The target is a putative HTH-type transcriptional regulator from Methanosphaera.

Target sequence: MKNSCKNPENISIGFLFSLFLKNQKIYFNKSLKQNNITIAHAPLLIMLLGYDDFIYQKDLVKKLYIDNALATRYLRKLEEEGLIERQEDNENRRQNKIKLTTKGRKLAKNIYREKIRYENQIIKDVIQKDEFIEILFKIIKNSEEINEKQEE

Starting binder sequence: MGALIAFYLGLDDEEDIKKLDKILESGDKEEFVKFVEEKGVKFAEILYELFKKNEKHMTKFFQ

In silico complex, binder last:
Amino acid sequence: MKNSCKNPENISIGFLFSLFLKNQKIYFNKSLKQNNITIAHAPLLIMLLGYDDFIYQKDLVKKLYIDNALATRYLRKLEEEGLIERQEDNENRRQNKIKLTTKGRKLAKNIYREKIRYENQIIKDVIQKDEFIEILFKIIKNSEEINEKQEE
Amino acid sequence: MGALIAFYLGLDDEEDIKKLDKILESGDKEEFVKFVEEKGVKFAEILYELFKKNEKHMTKFFQ
């Protein structure tokens, strides 16, 4: 490593991570644009890969820990784009059931593969990939321990 | 939750997603470690603890 900075600690680790997350979001939003969705819709599609048949919207929303109003908006968009199918329970108007369409299942699998492809590309020049990952784990663990101390 | 964790681990088979979902429901760390290591995933014990601690943040990748 070149020692090009007298004070490496002066550069913000948080800012560097924020730039990476920004670029990641740009990549995935660009890959999803032709289906008229953003990466924000993806968790719903990915979670539905685990189900062969209809599940209740309320159960899906609960498992994802997302705001109910936001989830409703995203599900409407996914339905509009033909990625999910909704069935209403006629006797219980509040209970919608949701299933991936064939198009939606194909897109969900593609998101999965695009994530693998993206991450393989961003680390291809990283000589010591396992050591890099271990450094990230240590940073994450340290930050969690600091936060737990403050809560107690 | 199995599907999101499978996504983060690079496990792309729908049957693996379903099996992972059951393992996570049971809370059996050793079964989780065995399963994901058989699939070639490194750091399985650390990953289990991180996922367990951060269930509310499993959608952050998408924000």
């Amino acid at each position: 490593m070149k020692n090009s900075c007298k004070n490496p600690e002066n550069i913000s680790i948080g800012f560097l991570f924020s730039l990476f997350l920004k670029n990641q979001k740009i990549y995935f939003n660009k890959s999803l644009k032709q289906n008229n969705i953003t990466i924000a819709h993806a968790p719903l599609l990915i979670m539905l890969l685990g189900y062969d048949d209809f599940i209740y919207q309320k159960d899906l929303v609960k498992k994802l820990y997302i705001d109910n109003a936001l989830a409703t908006r995203y599900l409407r968009k996914l339905e509009e784009e033909g990625l999910i199918e909704r069935q209403e329970d006629n006797e219980n108007r509040r209970q919608n059931k949701i299933k991936l369409t064939t198009k939606g299942r194909k897109l969900a699998k593609n998101i999965y593969r695009e994530k693998i492809r993206y991450e393989n590309q961003i680390i291809k020049d990283v000589i010591q990939k396992d050591e890099f990952i271990e450094i990230l784990f240590k940073i994450i663990k340290n930050s969690e321990e600091i936060n737990e101390k403050q809560e107690e | 939750m199995g599907a999101l964790i499978a996504f983060y681990l690079g496990l792309d088979d729908e049957e693996d997603i379903k099996k992972l979902d059951k393992i996570l429901e049971s809370g059996d760390k050793e079964e989780f470690v065995k399963f994901v290591e058989e699939k070639g995933v490194k750091f399985a014990e650390i990953l289990y603890e991180l996922f367990k601690k951060n269930e509310k943040h499993m959608t952050k990748f998408f924000q």

Every structure and every effect reported here is a computed prediction, with nothing measured at the bench.

The first variant combines D21N and K42V. The binder's Asp21, in helix 2, only grazes the target's Tyr51, while its loop residue Lys42 forms a salt bridge with the target's Asp130. With these mutations, the complex is predicted to form more readily, and the variant becomes the baseline. Asn21 lightly touches the target's Gly50 and Tyr51, and Val42 gives up the salt bridge. Removing a negative charge near the target's Asp52 may help, but the pair cannot be separated here.

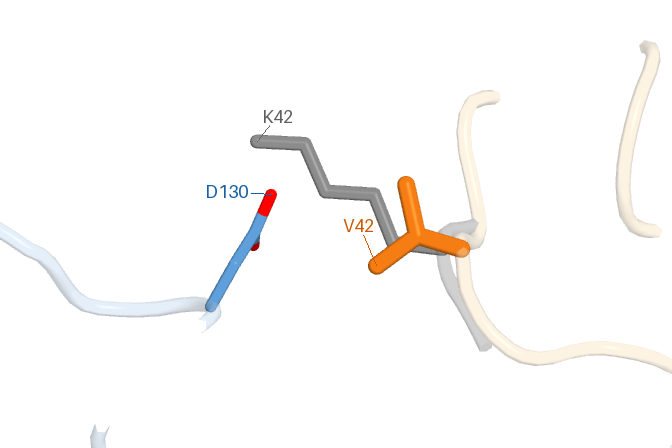
K42V beside the target's Asp130, with the old side chain in gray, the new one in orange and target residues in blue. Throughout, dashed lines are the polar contacts of just the one model drawn; the text goes by what most predictions agree on, which may be fewer bonds.

Next come V42K, M58F and F61Y. Val42 is in marginal contact with the target's Asp130; in binder helix 4, Met58 has no steady partner and Phe61 rests against the target's Gln24 and Phe28. This variant is predicted to be a weaker binder than the baseline and is dropped. Lys42 regains its salt bridge, Tyr61 keeps the same neighbors, and Phe58 finds no partner. These contacts do not explain the loss.

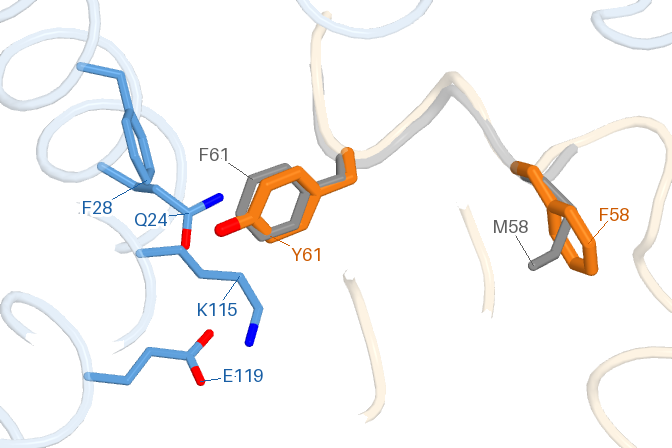
F61Y and M58F, with the target's Gln24, Phe28, Lys115 and Glu119.

A6L enlarges a helix 1 residue that just brushes the target's Tyr112. With it included, the binder is expected to fall far short of the baseline, so Ala6 stays. The model finds no reliable arrangement for the complex, leaving no new contacts to inspect. Plausibly there is too little room here for leucine.

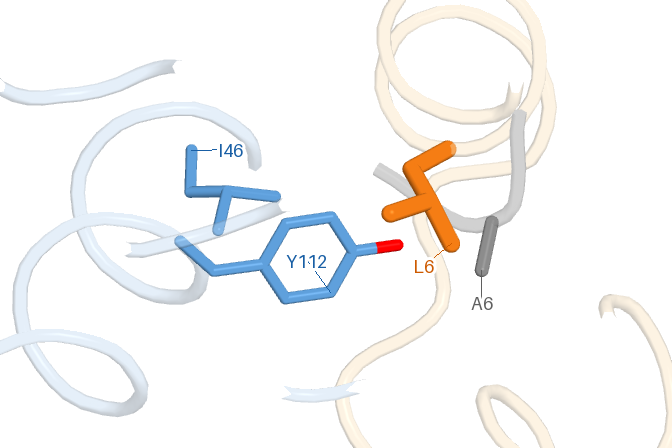
A6L, with the target's Ile46 and Tyr112.

E37K reverses a charge in binder helix 3, where Glu37 makes no lasting contact with the target. The modelled complex forms less readily, and the mutation is discarded. Lys37 makes no lasting contact either, so the interface offers no direct explanation. An effect on overall charge or on the binder's own fold is possible.

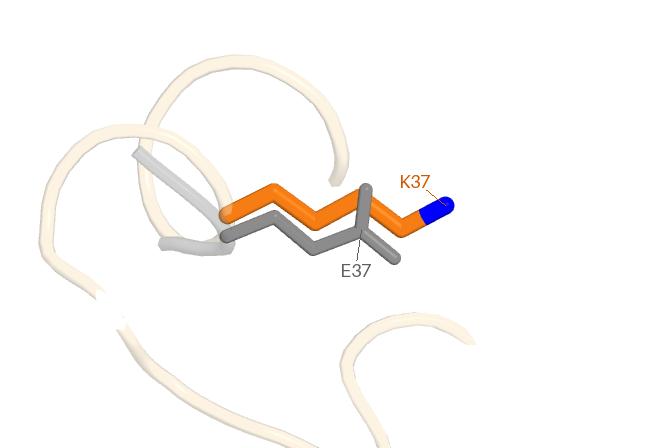
E37K, with no target residue close enough to be drawn.

Y8F, L11F and F61Y are tried together. Tyr8, in binder helix 1, has a backbone hydrogen bond to the target's Lys115, loop residue Leu11 skims the target's Tyr112, and Phe61 lies against the target's Gln24 and Phe28. The variant is a stronger predicted binder and becomes the baseline. Phe8 has no steady contact, Phe11 lightly touches Tyr112 and Ile116, and Tyr61 hydrogen bonds to Gln24. Elsewhere, the binder's Glu25 gains a hydrogen bond to the target's Tyr51 and a salt bridge to its Lys63. These polar links may contribute, but no single mutation can take the credit, and F61Y also appeared in a weaker variant.

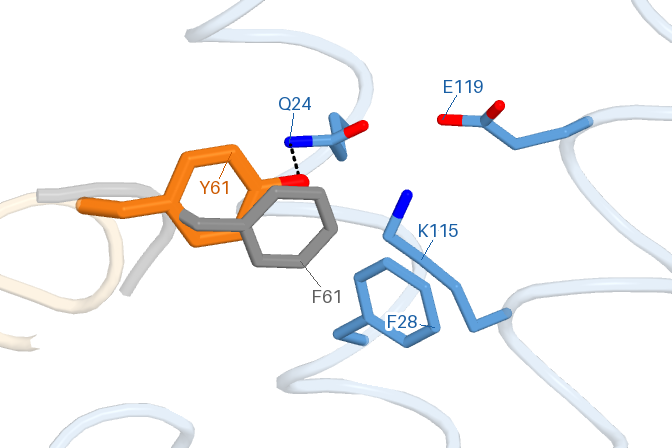
F61Y, with the target's Gln24, Phe28, Lys115 and Glu119.

A3G removes a methyl group from helix 1, where Ala3 touches the target's Met47 and makes a backbone hydrogen bond to its Tyr112. The binder is predicted to track the baseline closely, and Ala3 is retained. Gly3 loses the Met47 contact but keeps the hydrogen bond, which suggests that the methyl adds little.

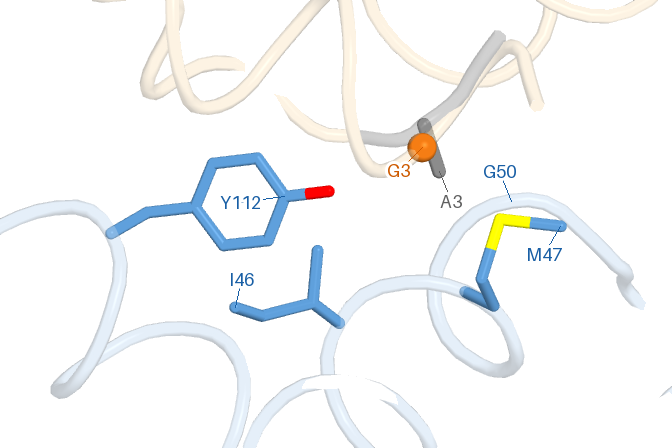
A3G, with the target's Ile46, Met47, Gly50 and Tyr112.

K18A is paired with F62L. Lys18, in binder helix 2, lies against the target's Gly50 and forms a salt bridge with its Asp52. Phe62, in helix 4, covers the target's Ile39, Ala42, Pro43 and Ile46. Upon these mutations, the complex is predicted to form far less readily, and neither is kept. Ala18 loses the salt bridge, and Leu62 reaches only Ile39 and Pro43. Either the lost charge pair or the poorer filling of a hydrophobic patch could be responsible.

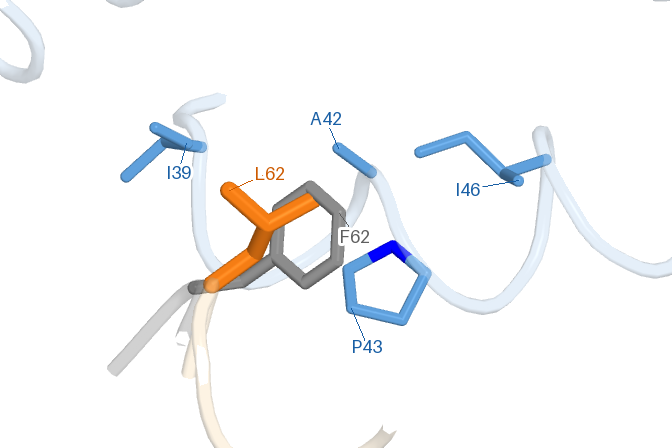
F62L, with the target's Ile39, Ala42, Pro43 and Ile46.

Another variant joins F43I, L50I and F62M. The binder's Phe43, in a loop, sits against the target's Asp130, Ile133, Glu134 and Phe137. Leu50, in helix 4, grazes the target's Phe137, Ile140 and Glu144, and Phe62 occupies the patch around the target's Pro43. This is a much weaker binder in the prediction, and the baseline stands. No trustworthy docked structure emerges. Losing aromatic rings from separate parts of the interface is a likely cause, though the individual costs are unknown.

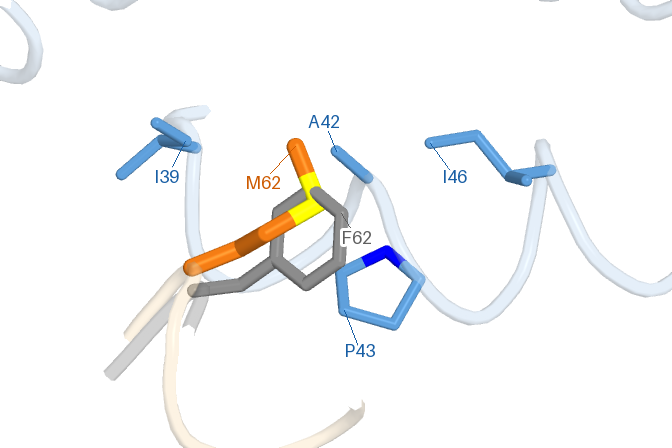
F62M, with the target's Ile39, Ala42, Pro43 and Ile46.

V42K is now tested alone, replacing the valine that hardly reaches the target's Asp130. With it, the binder is expected to outbind the baseline, and the mutation is carried forward. Lys42 again lies along Asp130 and forms the salt bridge, as a long, positively charged side chain can and valine cannot. In hindsight, the first variant probably improved through D21N and despite K42V, and the second probably suffered from something other than its lysine.

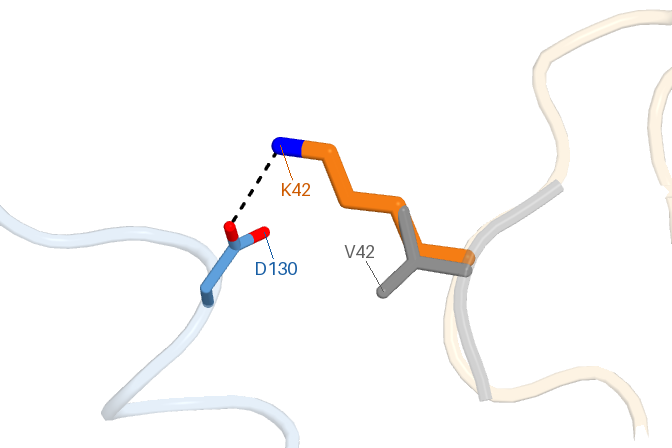
V42K, with the target's Asp130.

L47I changes the branching of a helix 4 side chain that leans on the target's Phe137. The modelled complex forms about as readily as before, and Leu47 stays. Ile47 makes only slight contact with Phe137. The looser fit may matter little because the binder's Phe43 and Ile46 also lie against that ring.

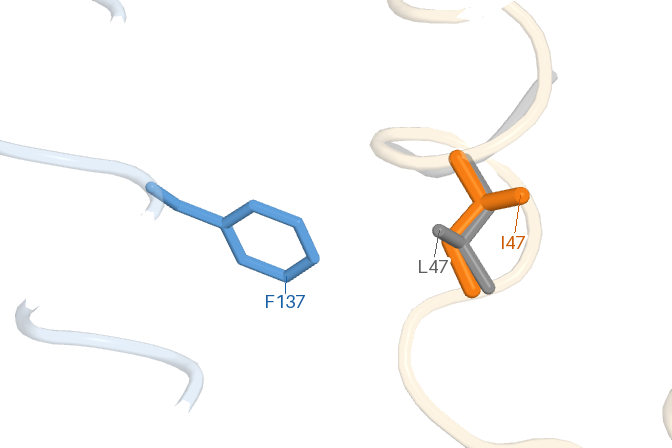
L47I, with the target's Phe137.

M1D and E14I come together. The binder's N-terminal Met1 touches the target's Tyr65. Glu14, in helix 2, contacts the target's Leu49 and forms salt bridges with its Arg105 and Lys109, although it also sits near the like charge of Asp52. The variant is predicted to bind far more weakly and is set aside. Asp1 shifts to the target's Met47, while Ile14 touches Leu49 and Gly50 but cannot pair with the basic residues. The lost salt bridges are a likely cost, though a new charge beside hydrophobic Met47 may also hurt.

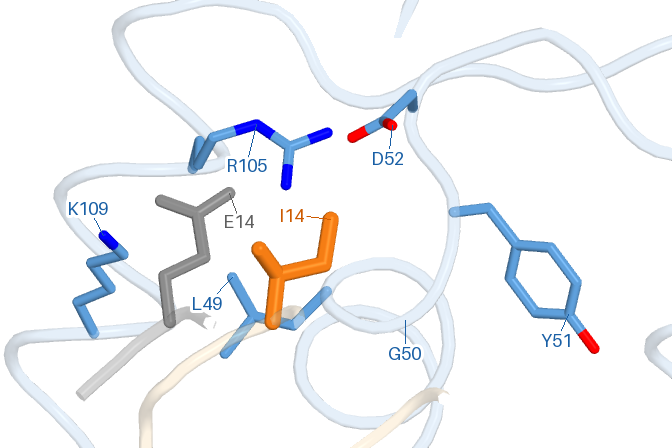
E14I, with the target's Leu49, Gly50, Tyr51, Asp52, Arg105 and Lys109.

F7S alters helix 1, where Phe7 nestles among the target's Ile46, Ile111, Tyr112 and Lys115. As long as it is included, the binder is expected to underperform the baseline by a wide margin, so Phe7 remains. Ser7 still touches Tyr112 and Lys115 and makes a backbone hydrogen bond to Tyr112, but it reaches neither isoleucine. The hydrogen bond apparently cannot make up for leaving a hydrophobic pocket unfilled.

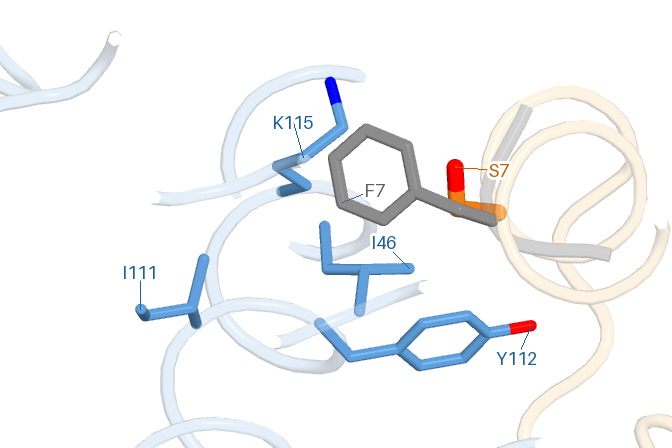
F7S, with the target's Ile46, Ile111, Tyr112 and Lys115.

T59F places a ring in helix 4, where Thr59 touches the target's Pro43, Leu64 and Ile66. The complex is predicted to form more readily, and this variant becomes the baseline. Phe59 keeps those contacts and extends to the target's Leu70 and Tyr74. The binder's Gln63 also gains hydrogen bonds to the target's Tyr74 and the backbone of its Ala40. The small, polar threonine seems to have left hydrophobic space that phenylalanine can fill.

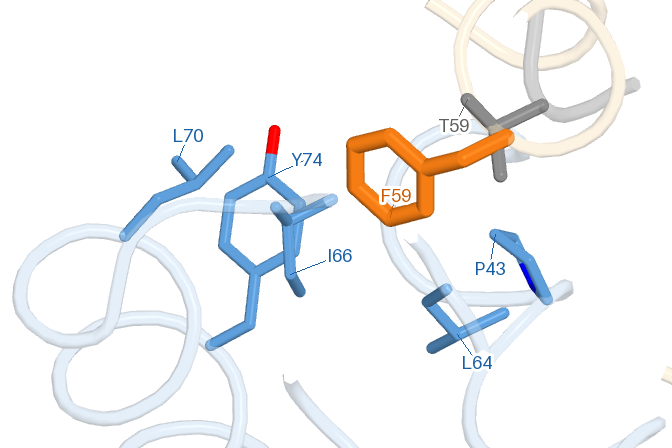
T59F, with the target's Pro43, Leu64, Ile66, Leu70 and Tyr74.

E14Y and K18F both change helix 2, where Glu14 pairs with the target's Arg105 and Lys109, and Lys18 with its Asp52. The variant is a weaker predicted binder and is not adopted. Tyr14 touches the target's Leu49 and Phe18 its Gly50, but their salt bridges are gone, and new backbone hydrogen bonds elsewhere do not compensate. As with the earlier mutations at these positions, the result suggests that this charged patch prefers complementary charges to neutral side chains.

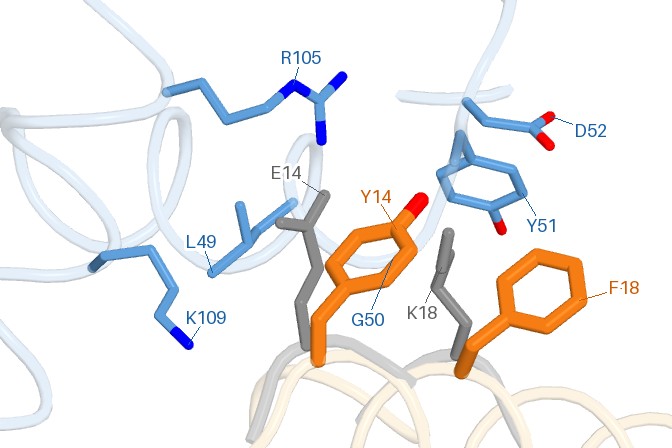
E14Y and K18F, with the target's Leu49, Gly50, Tyr51, Asp52, Arg105 and Lys109.

F7H puts a different ring in place of the phenylalanine that contacts the target's Ile46, Ile111, Tyr112 and Lys115. With it, the binder is expected to lag far behind the baseline, and Phe7 again stays. Like serine, His7 touches Tyr112 and Lys115 and makes a backbone hydrogen bond to Tyr112, yet misses the isoleucines. A ring alone seems insufficient, probably because histidine is smaller and more polar than this pocket favors.

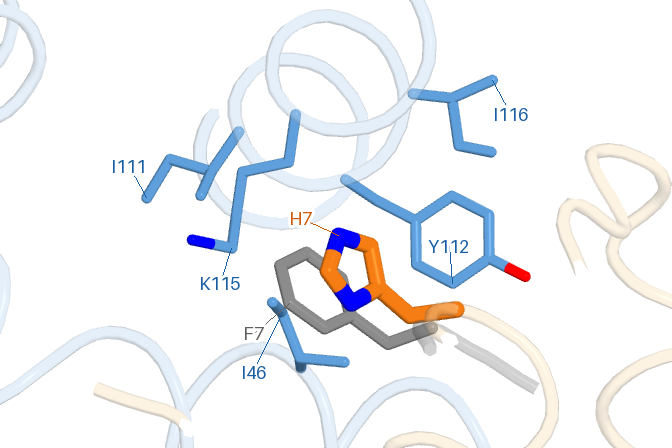
F7H, with the target's Ile46, Ile111, Tyr112, Lys115 and Ile116.

F11I changes the loop residue that brushes the target's Tyr112 and Ile116. The modelled complex forms less readily, so Phe11 is kept. Ile11 grazes only Tyr112, and the binder's Glu25 loses its hydrogen bond to the target's Tyr51. Such light contacts explain little by themselves; the ring may instead help position neighboring parts of the binder.

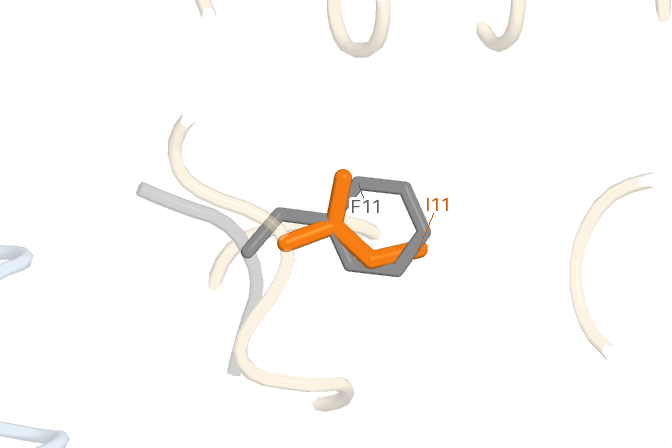
F11I, with no target residue near enough to be shown.

The best design overall is the T59F variant, which is predicted to bind far better than the starting design and has a confidently modelled interface. It differs from the start by Y8F, L11F, D21N, T59F and F61Y, with Lys42 restored.

Final binder sequence: MGALIAFFLGFDDEEDIKKLNKILESGDKEEFVKFVEEKGVKFAEILYELFKKNEKHMFKYFQ

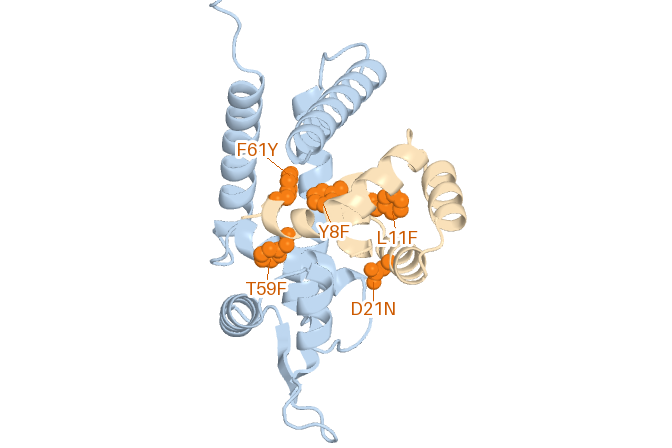
The final complex, with the target in pale blue, the binder in pale orange and the side chains that differ from the start as orange spheres.

Against this target, the predictions favor large hydrophobic rings at the center of the interface. Single mutations give the clearest support for binder Phe7, beside the target's Ile46 and Ile111, and for Phe59, reaching its Leu70 and Tyr74. Binder Phe62, over the target's Ile39 and Pro43, and Phe43, against its Ile133 and Phe137, also look important, though they were changed only in combinations. Phenylalanine is preferred to isoleucine at binder position 11, despite its light contact.

Around these rings, the predictions favor matched charges: binder Lys42 for the target's Asp130 and, on less direct evidence, Glu14 for its Arg105 and Lys109 and Lys18 for its Asp52. Binder Asn21, Glu25 and Tyr61 add hydrogen bonds in the final model, while glycine at position 3 and isoleucine at position 47 are tolerated without gain. The changes to avoid, by these predictions, are a small or polar residue at binder position 7, added bulk at position 6, lysine at position 37, and trading salt bridges for hydrophobic contact.